A helical minibinder against a bacterial lipoyl-binding domain protein

The target was a bacterial protein containing a lipoyl-binding domain. Its site combined a patch of β-strands, the loops beside them and a neighbouring helical stretch.

Target sequence: MGEFLEAAFEKFIFKVKVGYLYSREEFWADIQGSVATVGLTDFLQKSRGDVAFLETVEPGLEVKRGDEIGKIETIKATFGIMAPVSGKVVEVNPEMDASPYLINHDPYGGGWIYRIQLIDPEADKGQLLQASQYFELMKNKIAQEAKKLYG

Starting minibinder, 85 residues: MSLIERVFNEVYAKIKDRLSPENQEYFRKVYENVHYVYRGMVDLPGAEEFLREQAKRFIRRFLGRLRRKGRISEELARELRGELQ

Here is the predicted structure of the unmutated complex.
Amino acid sequence: MGEFLEAAFEKFIFKVKVGYLYSREEFWADIQGSVATVGLTDFLQKSRGDVAFLETVEPGLEVKRGDEIGKIETIKATFGIMAPVSGKVVEVNPEMDASPYLINHDPYGGGWIYRIQLIDPEADKGQLLQASQYFELMKNKIAQEAKKLYG
Amino acid sequence: MSLIERVFNEVYAKIKDRLSPENQEYFRKVYENVHYVYRGMVDLPGAEEFLREQAKRFIRRFLGRLRRKGRISEELARELRGELQ
Repeated sequence: MGEFLEAAFEKFIFKVKVGYLYSREEFWADIQGSVATVGLTDFLQKSRGDVAFLETVEPGLEVKRGDEIGKIETIKATFGIMAPVSGKVVEVNPEMDASPYLINHDPYGGGWIYRIQLIDPEADKGQLLQASQYFELMKNKIAQEAKKLYG
Repeated sequence: MSLIERVFNEVYAKIKDRLSPENQEYFRKVYENVHYVYRGMVDLPGAEEFLREQAKRFIRRFLGRLRRKGRISEELARELRGELQ
């Protein structure tokens, strides 16, 4: 489903894809059976800027929810990709080697980074936010930023 | 030639001839993304110095990627990363 929740702040529109699950660290997971596809939310990538370099882990690595599983460098920051689920990395998006800006251009589609074979999909789902819950968290972060500017 | 291209080429030139033709082509592909990212930087005060530091960081990270993928030895990666200090 291509539906989005949207909020605007100043000149930006921030989208949250309905049907995906979300970590509080602002990574999405699309869990289909026992495999999760993961990437950055629209809000996170807009907040951090264009990706200049992406360091990924290799397929075969076993990861736990919360582990740092990659590094992103933008003009302004270096930050980690934090696993939203636990399992074994089975694929890294082949476009990420040369075209990591897809994270910025199409964060919920072509900007996917990993596919992870899950140990316990139901446990992961229980640790993640629904799109509406993440949307409220995102709006609270936006309100915090507005308070710094105006309040 | 843009400031971005010149600065990156100058830093890359320190290690380019130590890389295989295949790894040089790989750098070219990855560099296209960097060119896009920094497309607006040329008008900022201190842009050349900033871009030079970003080029060093980028190329050191690229060498690390080559090492992790087994495309160059750990010893060569360490040597070339050191030459970019």

All structures and outcomes described here were predicted computationally, and none was verified by experiment.

At the start, the binder's second helix ran from target Asp97 past Pro100 and Tyr101 to Ala52 and Ile75. Its third helix covered target Phe53 and presented basic side chains to Glu55, Glu73 and Asp97. Each mutant was made from, and compared with, the working design, meaning the best-ranked sequence up to that point.

The double mutant p.Arg61Phe with p.Arg65Lys, both in the third helix, underperformed in silico. Phe61 lay against target Phe53, Leu54 and Glu55 but gave up the arginine's salt bridge to Glu73. Lys65 still paired with target Asp97, while losing contact with Phe53 and a hydrogen bond to the Leu54 backbone. Either mutation could have contributed.

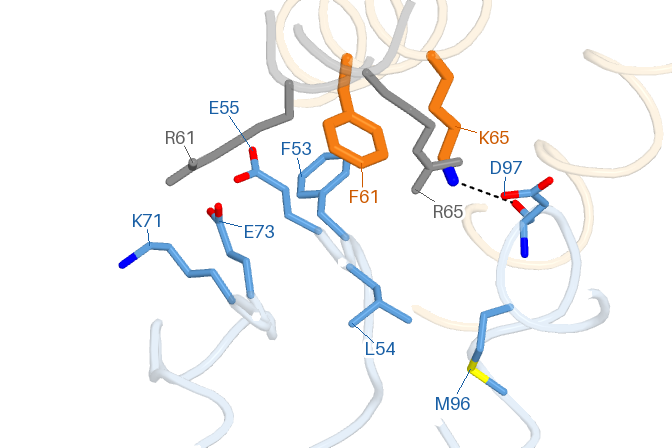
The mutations p.Arg61Phe and p.Arg65Lys near target Phe53, Glu55, Glu73 and Asp97, with old side chains gray, new ones orange and target residues blue. Throughout, dashed lines are the polar contacts of just the one model drawn; some don't hold up in repeat predictions, and the text doesn't count them.

With p.Arg65His, predicted binding was far weaker. Arg65 had spanned the site, resting on target Phe53, hydrogen bonding to the Leu54 and Asp97 backbones and pairing with the Asp97 carboxylate. A shorter, mostly uncharged histidine probably could not replace that link in this background, although the mutant could not be placed reliably on the target.

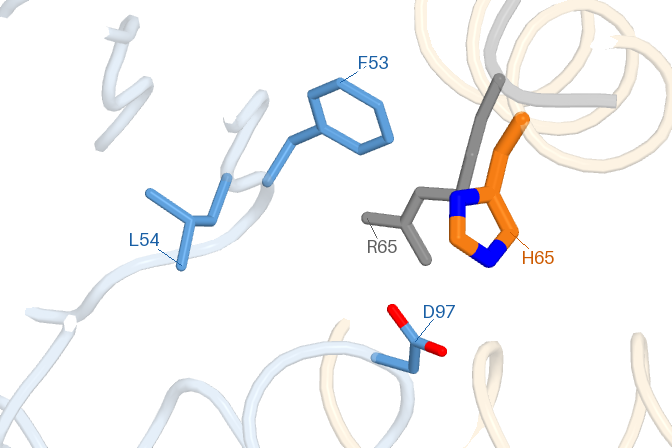
The p.Arg65His position with target Phe53, Leu54 and Asp97.

On its own, p.Arg65Lys was predicted to be deleterious. The lysine rested on target Phe53 but made none of the arginine's polar contacts. Since the charge was conserved, the result suggested that the branched guanidinium group, which donates hydrogen bonds in several directions, mattered in the starting interface.

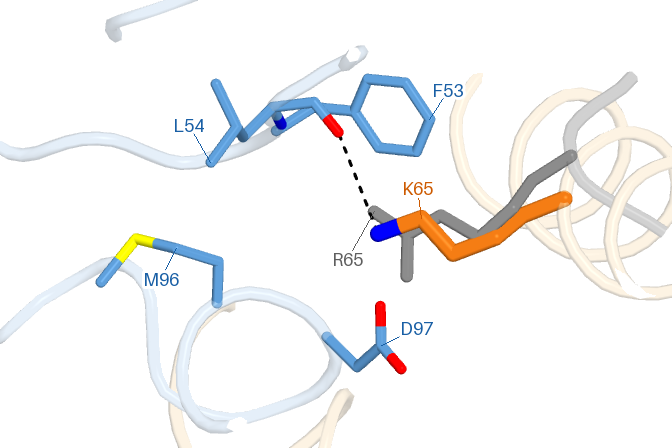
The mutation p.Arg65Lys beside target Phe53, Leu54, Met96 and Asp97.

In the second helix, p.Tyr26Ser ranked worse. Tyr26 had both leaned on target Asp97 and hydrogen bonded to it, whereas serine, apparently too short despite its hydroxyl, held no lasting contact. Binder Tyr36 also came away from target Tyr101.

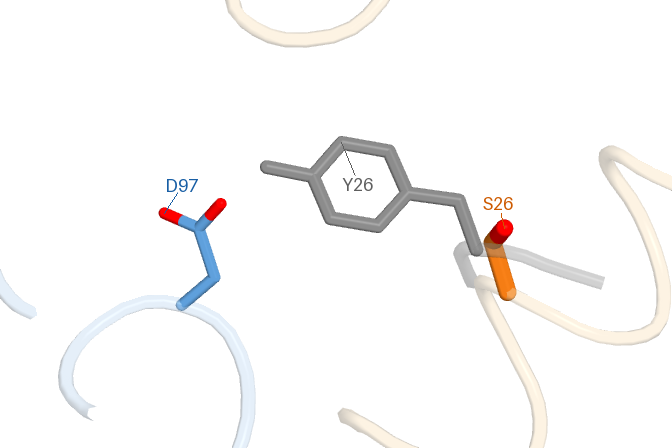
The mutation p.Tyr26Ser and target Asp97.

Together, p.Val30Leu and p.Asn33Trp in the same helix were predicted to diminish binding greatly. Val30 had only grazed target Asp97 and Ala98, but Asn33 had sat against Pro100 and Tyr101 and hydrogen bonded to the Val51 and Tyr101 backbones. Crowding by the larger side chains was plausible, though no dependable model of the complex emerged to show it.

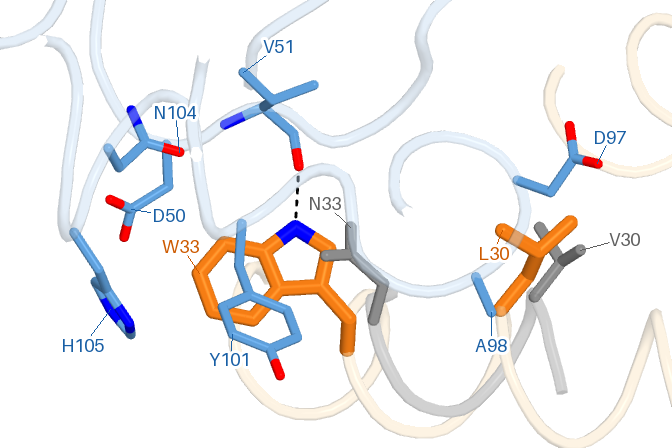
The p.Val30Leu and p.Asn33Trp positions with target Val51, Asp97, Ala98 and Tyr101.

The single mutant p.Asn33Trp underperformed in silico. The indole met target Tyr101, but the backbone hydrogen bonds and the Pro100 contact disappeared, as did the packing of binder Tyr36 on Tyr101. A small amide seemed to suit this exposed backbone better than a large ring.

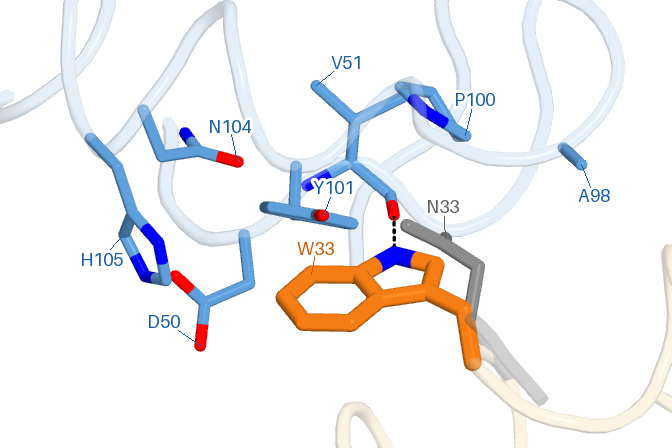
The mutation p.Asn33Trp among target Val51, Pro100 and Tyr101.

Combining p.Arg65Lys with p.Ser73Asp gave weaker predicted binding. Lys65 merely brushed target Asp97, and binder position 73, in a loop, had no stable partner before or after. The outcome resembled that of the lysine alone, so the aspartate offered no evident compensation.

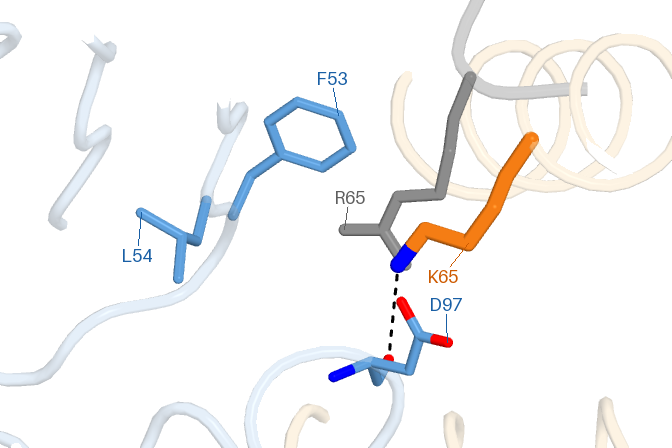
The mutation p.Arg65Lys near target Phe53, Leu54 and Asp97.

The pair p.Arg65Lys and p.Arg68Lys was predicted to be neutral. Here Lys65 kept both the contact with target Phe53 and the salt bridge to Asp97, while Lys68, a helical turn away, preserved the bridge to Glu55. Binder Tyr36 also reached target Asp50. These contacts may have offset the loss of Arg65, but the starting sequence remained the working design.

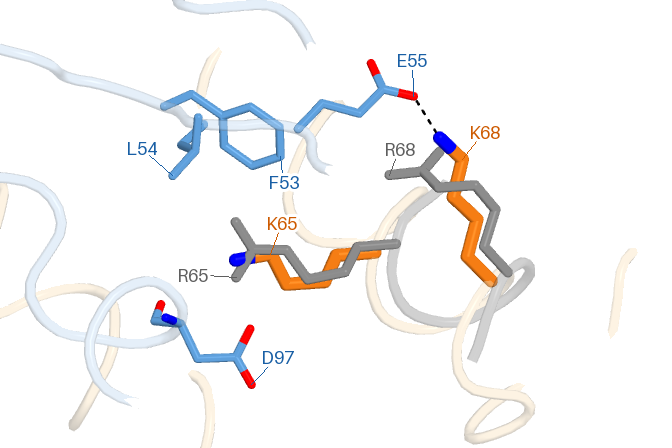
The mutations p.Arg65Lys and p.Arg68Lys with target Phe53, Glu55 and Asp97.

A mutant carrying p.Met41Arg and p.Phe58His outperformed the start in silico and became the working design. Loop residue 41 skimmed target Ile75 in either form. In the third helix, His58 retained the phenylalanine's contact with target Phe53 and added Ala52. Binder Tyr26, Tyr36 and Arg57 gained packing on target Ala98, Asp50 and Phe53, respectively. Meanwhile, binder Asn33 lost its bond to Val51, Val37 its contact with Asp50, and Arg61 its bridge to Glu73. The interface appeared to have resettled, and neither mutation could be credited alone.

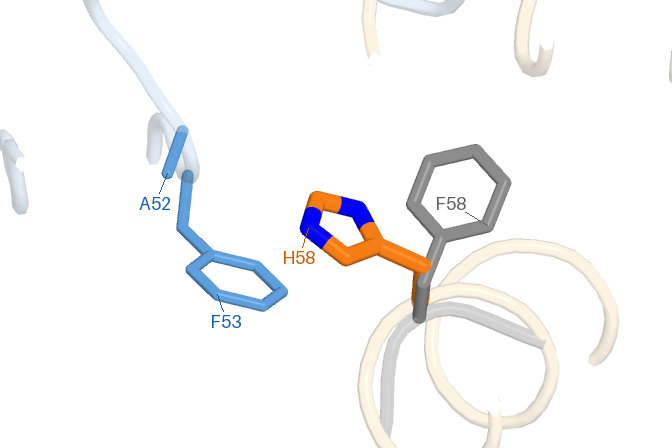
The mutation p.Phe58His at target Ala52 and Phe53, with the old binder superimposed on the new pose.

In this background, p.Arg61Phe was predicted to boost binding and was carried forward. Arg61 had by now been resting on target Phe53 and pairing with Glu55. Phenylalanine packed against both, and binder Arg41 settled onto target Ile75. Covering the strand with a ring was apparently worth more than the ion pair. The earlier mutant containing Phe61 had also carried p.Arg65Lys, itself unfavorable, which may have masked any benefit.

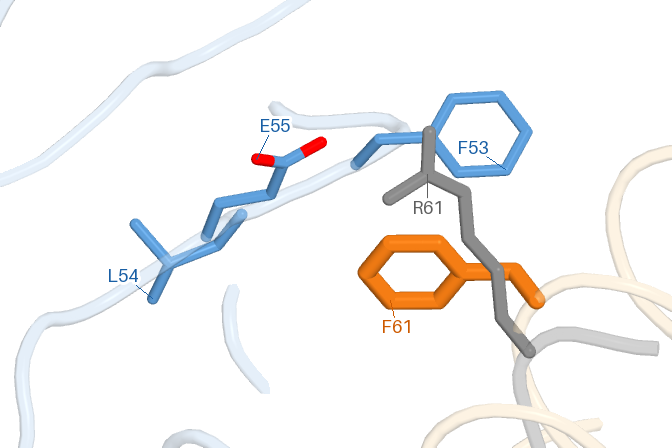
The mutation p.Arg61Phe over target Phe53, Leu54 and Glu55.

At the end of the second helix, p.Tyr38Val ranked far worse. Tyrosine had covered target Ile75, a hydrophobic loop residue that the shorter valine did not engage. The effects seemed to spread along the helix: binder Tyr26 and Val30 lost packing around target Asp97 and Ala98, although Lys29, Tyr36 and Phe62 found new contacts.

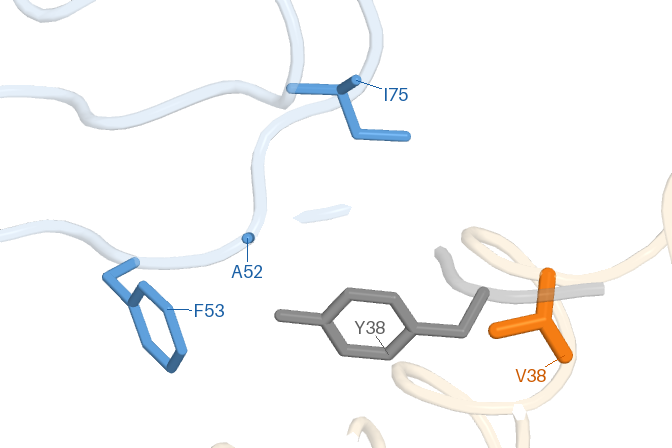
The mutation p.Tyr38Val with target Ala52, Phe53 and Ile75.

Predicted binding was stronger with p.Phe62His and p.Arg65Asn, and both entered the working design. Phe62 had lacked a steady partner, and His62 only grazed target Asp97 and Ala98. Asn65 scarcely reached Asp97, surrendering the arginine's salt bridge and its bond to Leu54. These local contacts did not explain the gain. Possibly the smaller residues let the second helix sit better, since binder Tyr26 bonded to the Asp97 backbone, Lys29 met Ala98 and Tyr36 met Asn104. Arg65 was thus dispensable in this setting.

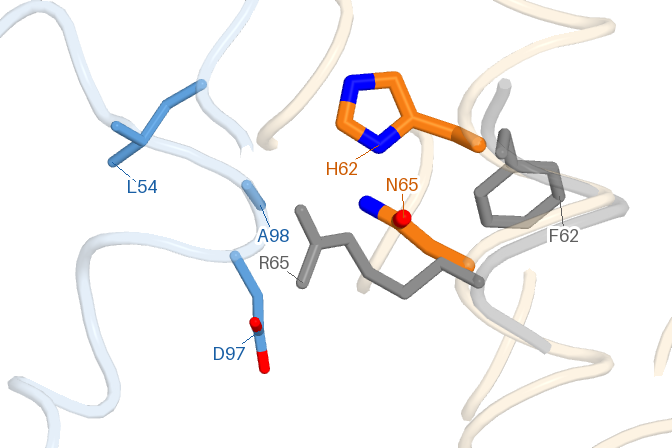
The mutations p.Phe62His and p.Arg65Asn near target Leu54, Asp97 and Ala98.

The combination of p.His58Phe and p.Lys69Tyr, in the third helix, was predicted to be strongly deleterious. Phe58 touched target Ala52 and Phe53 as histidine had, while Tyr69 replaced a salt bridge to Asp97 with a hydrogen bond and packing. Binder Val37 and Arg41 both lost their hold on target Ile75. That loss may have mattered, but could not be assigned to either mutation.

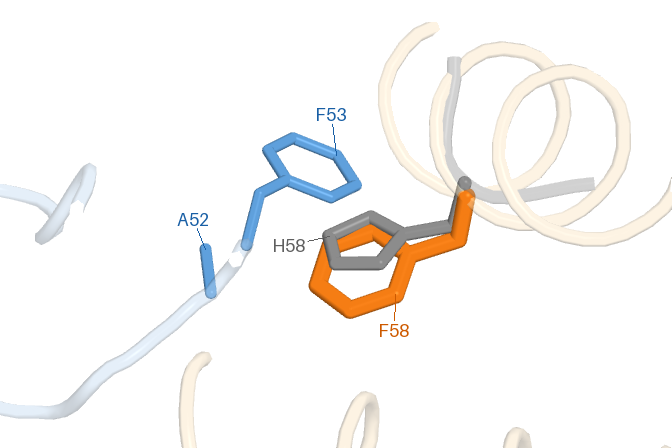
The mutation p.His58Phe beside target Ala52 and Phe53.

With p.Lys29Leu and p.Glu32Ile in the second helix, the ranking was essentially unchanged, and neither was kept. Leu29 lay on target Ala98 as lysine had, and Ile32 turned a glancing contact with Tyr101 into a fuller one. Extra hydrophobic surface here brought no evident return.

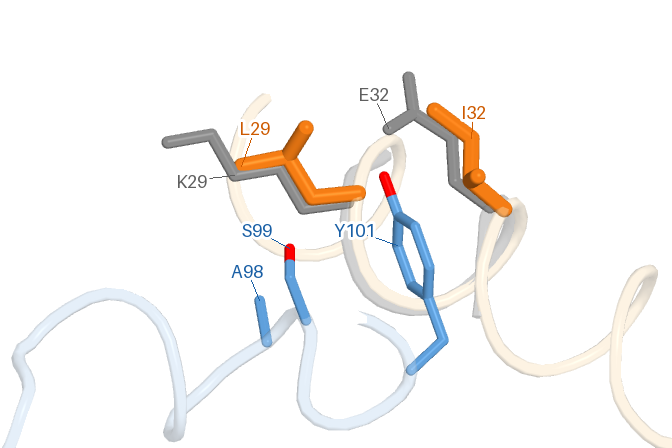
The mutations p.Lys29Leu and p.Glu32Ile with target Ala98, Ser99 and Tyr101.

The loop mutation p.Arg41Lys was predicted to be neutral and was not retained. Both side chains lay against target Ile75, suggesting that the aliphatic stem they share was sufficient for this contact.

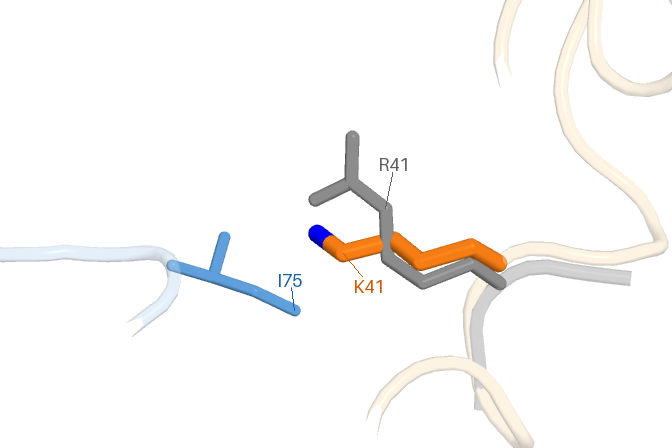
The mutation p.Arg41Lys next to target Ile75.

The p.Val37Tyr mutant underperformed by a wide margin in silico. From the second helix, valine had fitted against target Ala52 and Ile75. Tyrosine also reached Asp50 and Val51 and hydrogen bonded to the Ile75 backbone. However, binder Asn33 lost its bond to Val51, which the working design had regained, and Val30 left Ala98. The bulky ring probably made its contacts at its neighbours' expense.

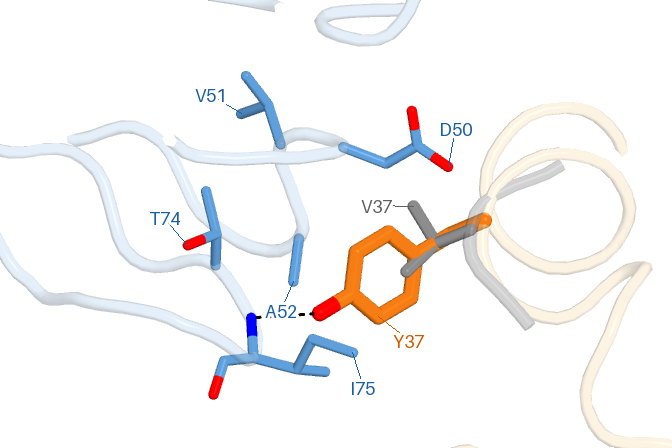
The mutation p.Val37Tyr among target Asp50, Val51, Ala52 and Ile75.

Introducing p.Asn33Tyr with p.Phe61Tyr made predicted binding much weaker. Tyr33 kept the bond to target Val51 and the packing on Tyr101, but lost Pro100 and the Tyr101 backbone bond. Tyr61 held Phe53 but not Glu55. Binder Tyr26 lost its contacts with Asp97, and Lys29 with Ala98, although Asn65 now engaged Asp97. Bulk at position 33 was again a likely liability, but its share was not isolated.

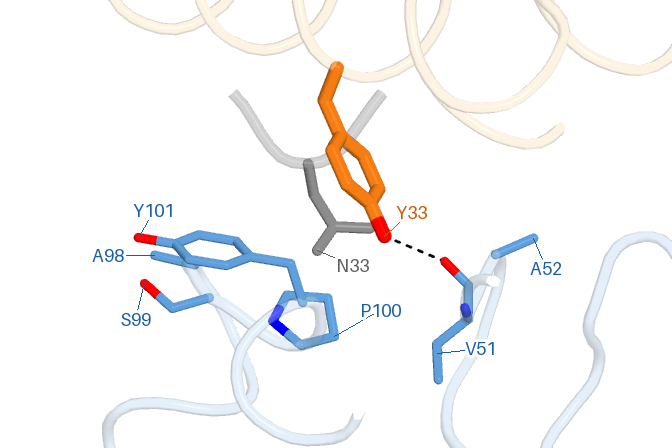
The mutation p.Asn33Tyr with target Val51, Ala98, Pro100 and Tyr101.

The p.Lys69Asn mutant ranked level with the working design, which stayed as it was. A hydrogen bond to target Asp97 replaced the salt bridge, implying that a positive charge was not essential at this position.

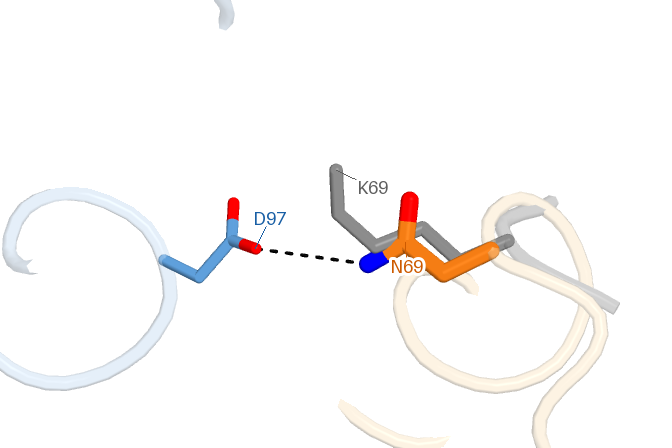
The mutation p.Lys69Asn and target Asp97.

Predicted binding was about the same with p.Tyr26Phe, which was not adopted. Phenylalanine lost the hydrogen bond to the target Asp97 backbone but still covered Asp97 and Ala98. Taken with the earlier serine mutant, this suggested that the ring mattered more than the hydroxyl.

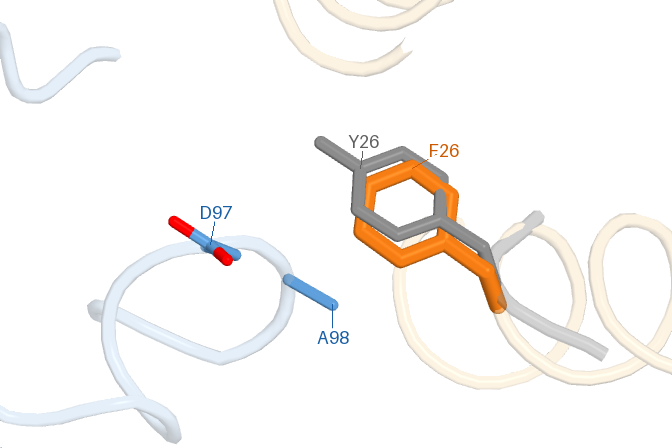
The mutation p.Tyr26Phe against target Asp97 and Ala98.

The best design of the series carried p.Met41Arg, p.Phe58His, p.Arg61Phe, p.Phe62His and p.Arg65Asn. It ranked far better than the start, and its interface was predicted with confidence.

Final sequence: MSLIERVFNEVYAKIKDRLSPENQEYFRKVYENVHYVYRGRVDLPGAEEFLREQAKRHIRFHLGNLRRKGRISEELARELRGELQ

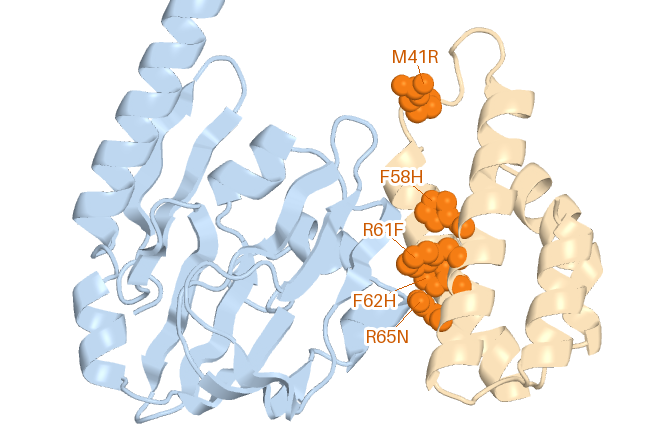
The whole final complex, with the target pale blue, the binder pale orange and the side chains that differ from the start as orange spheres.

Overall, the predictions favored a closely fitted second helix. It carried an aromatic ring at position 26 over target Asp97 and Ala98, and a small amide at 33 bonded to the Val51 and Tyr101 backbones. Binder Tyr36 lay among target Asp50, Tyr101, Asn104 and His105. Target Ile75 was best surrounded by a compact valine at 37, a large ring at 38 and a long side chain, arginine or lysine, at loop position 41.

On the third helix, they favored His58 and Phe61 over the strand bearing target Phe53, along with His62 and Asn65, although only Phe61 was tested alone. Salt bridges joined binder Arg39, Arg57 and Lys69 to target Asp50, Glu73 and Asp97, respectively. The first two were never varied, and a hydrogen bond could replace the third. The predictions disfavored large rings at 33 or 37, short side chains at 26 or 38, and replacing Arg65 alone in the starting background. Added contacts at one position were a poor guide when the rest of the helix lost its fit.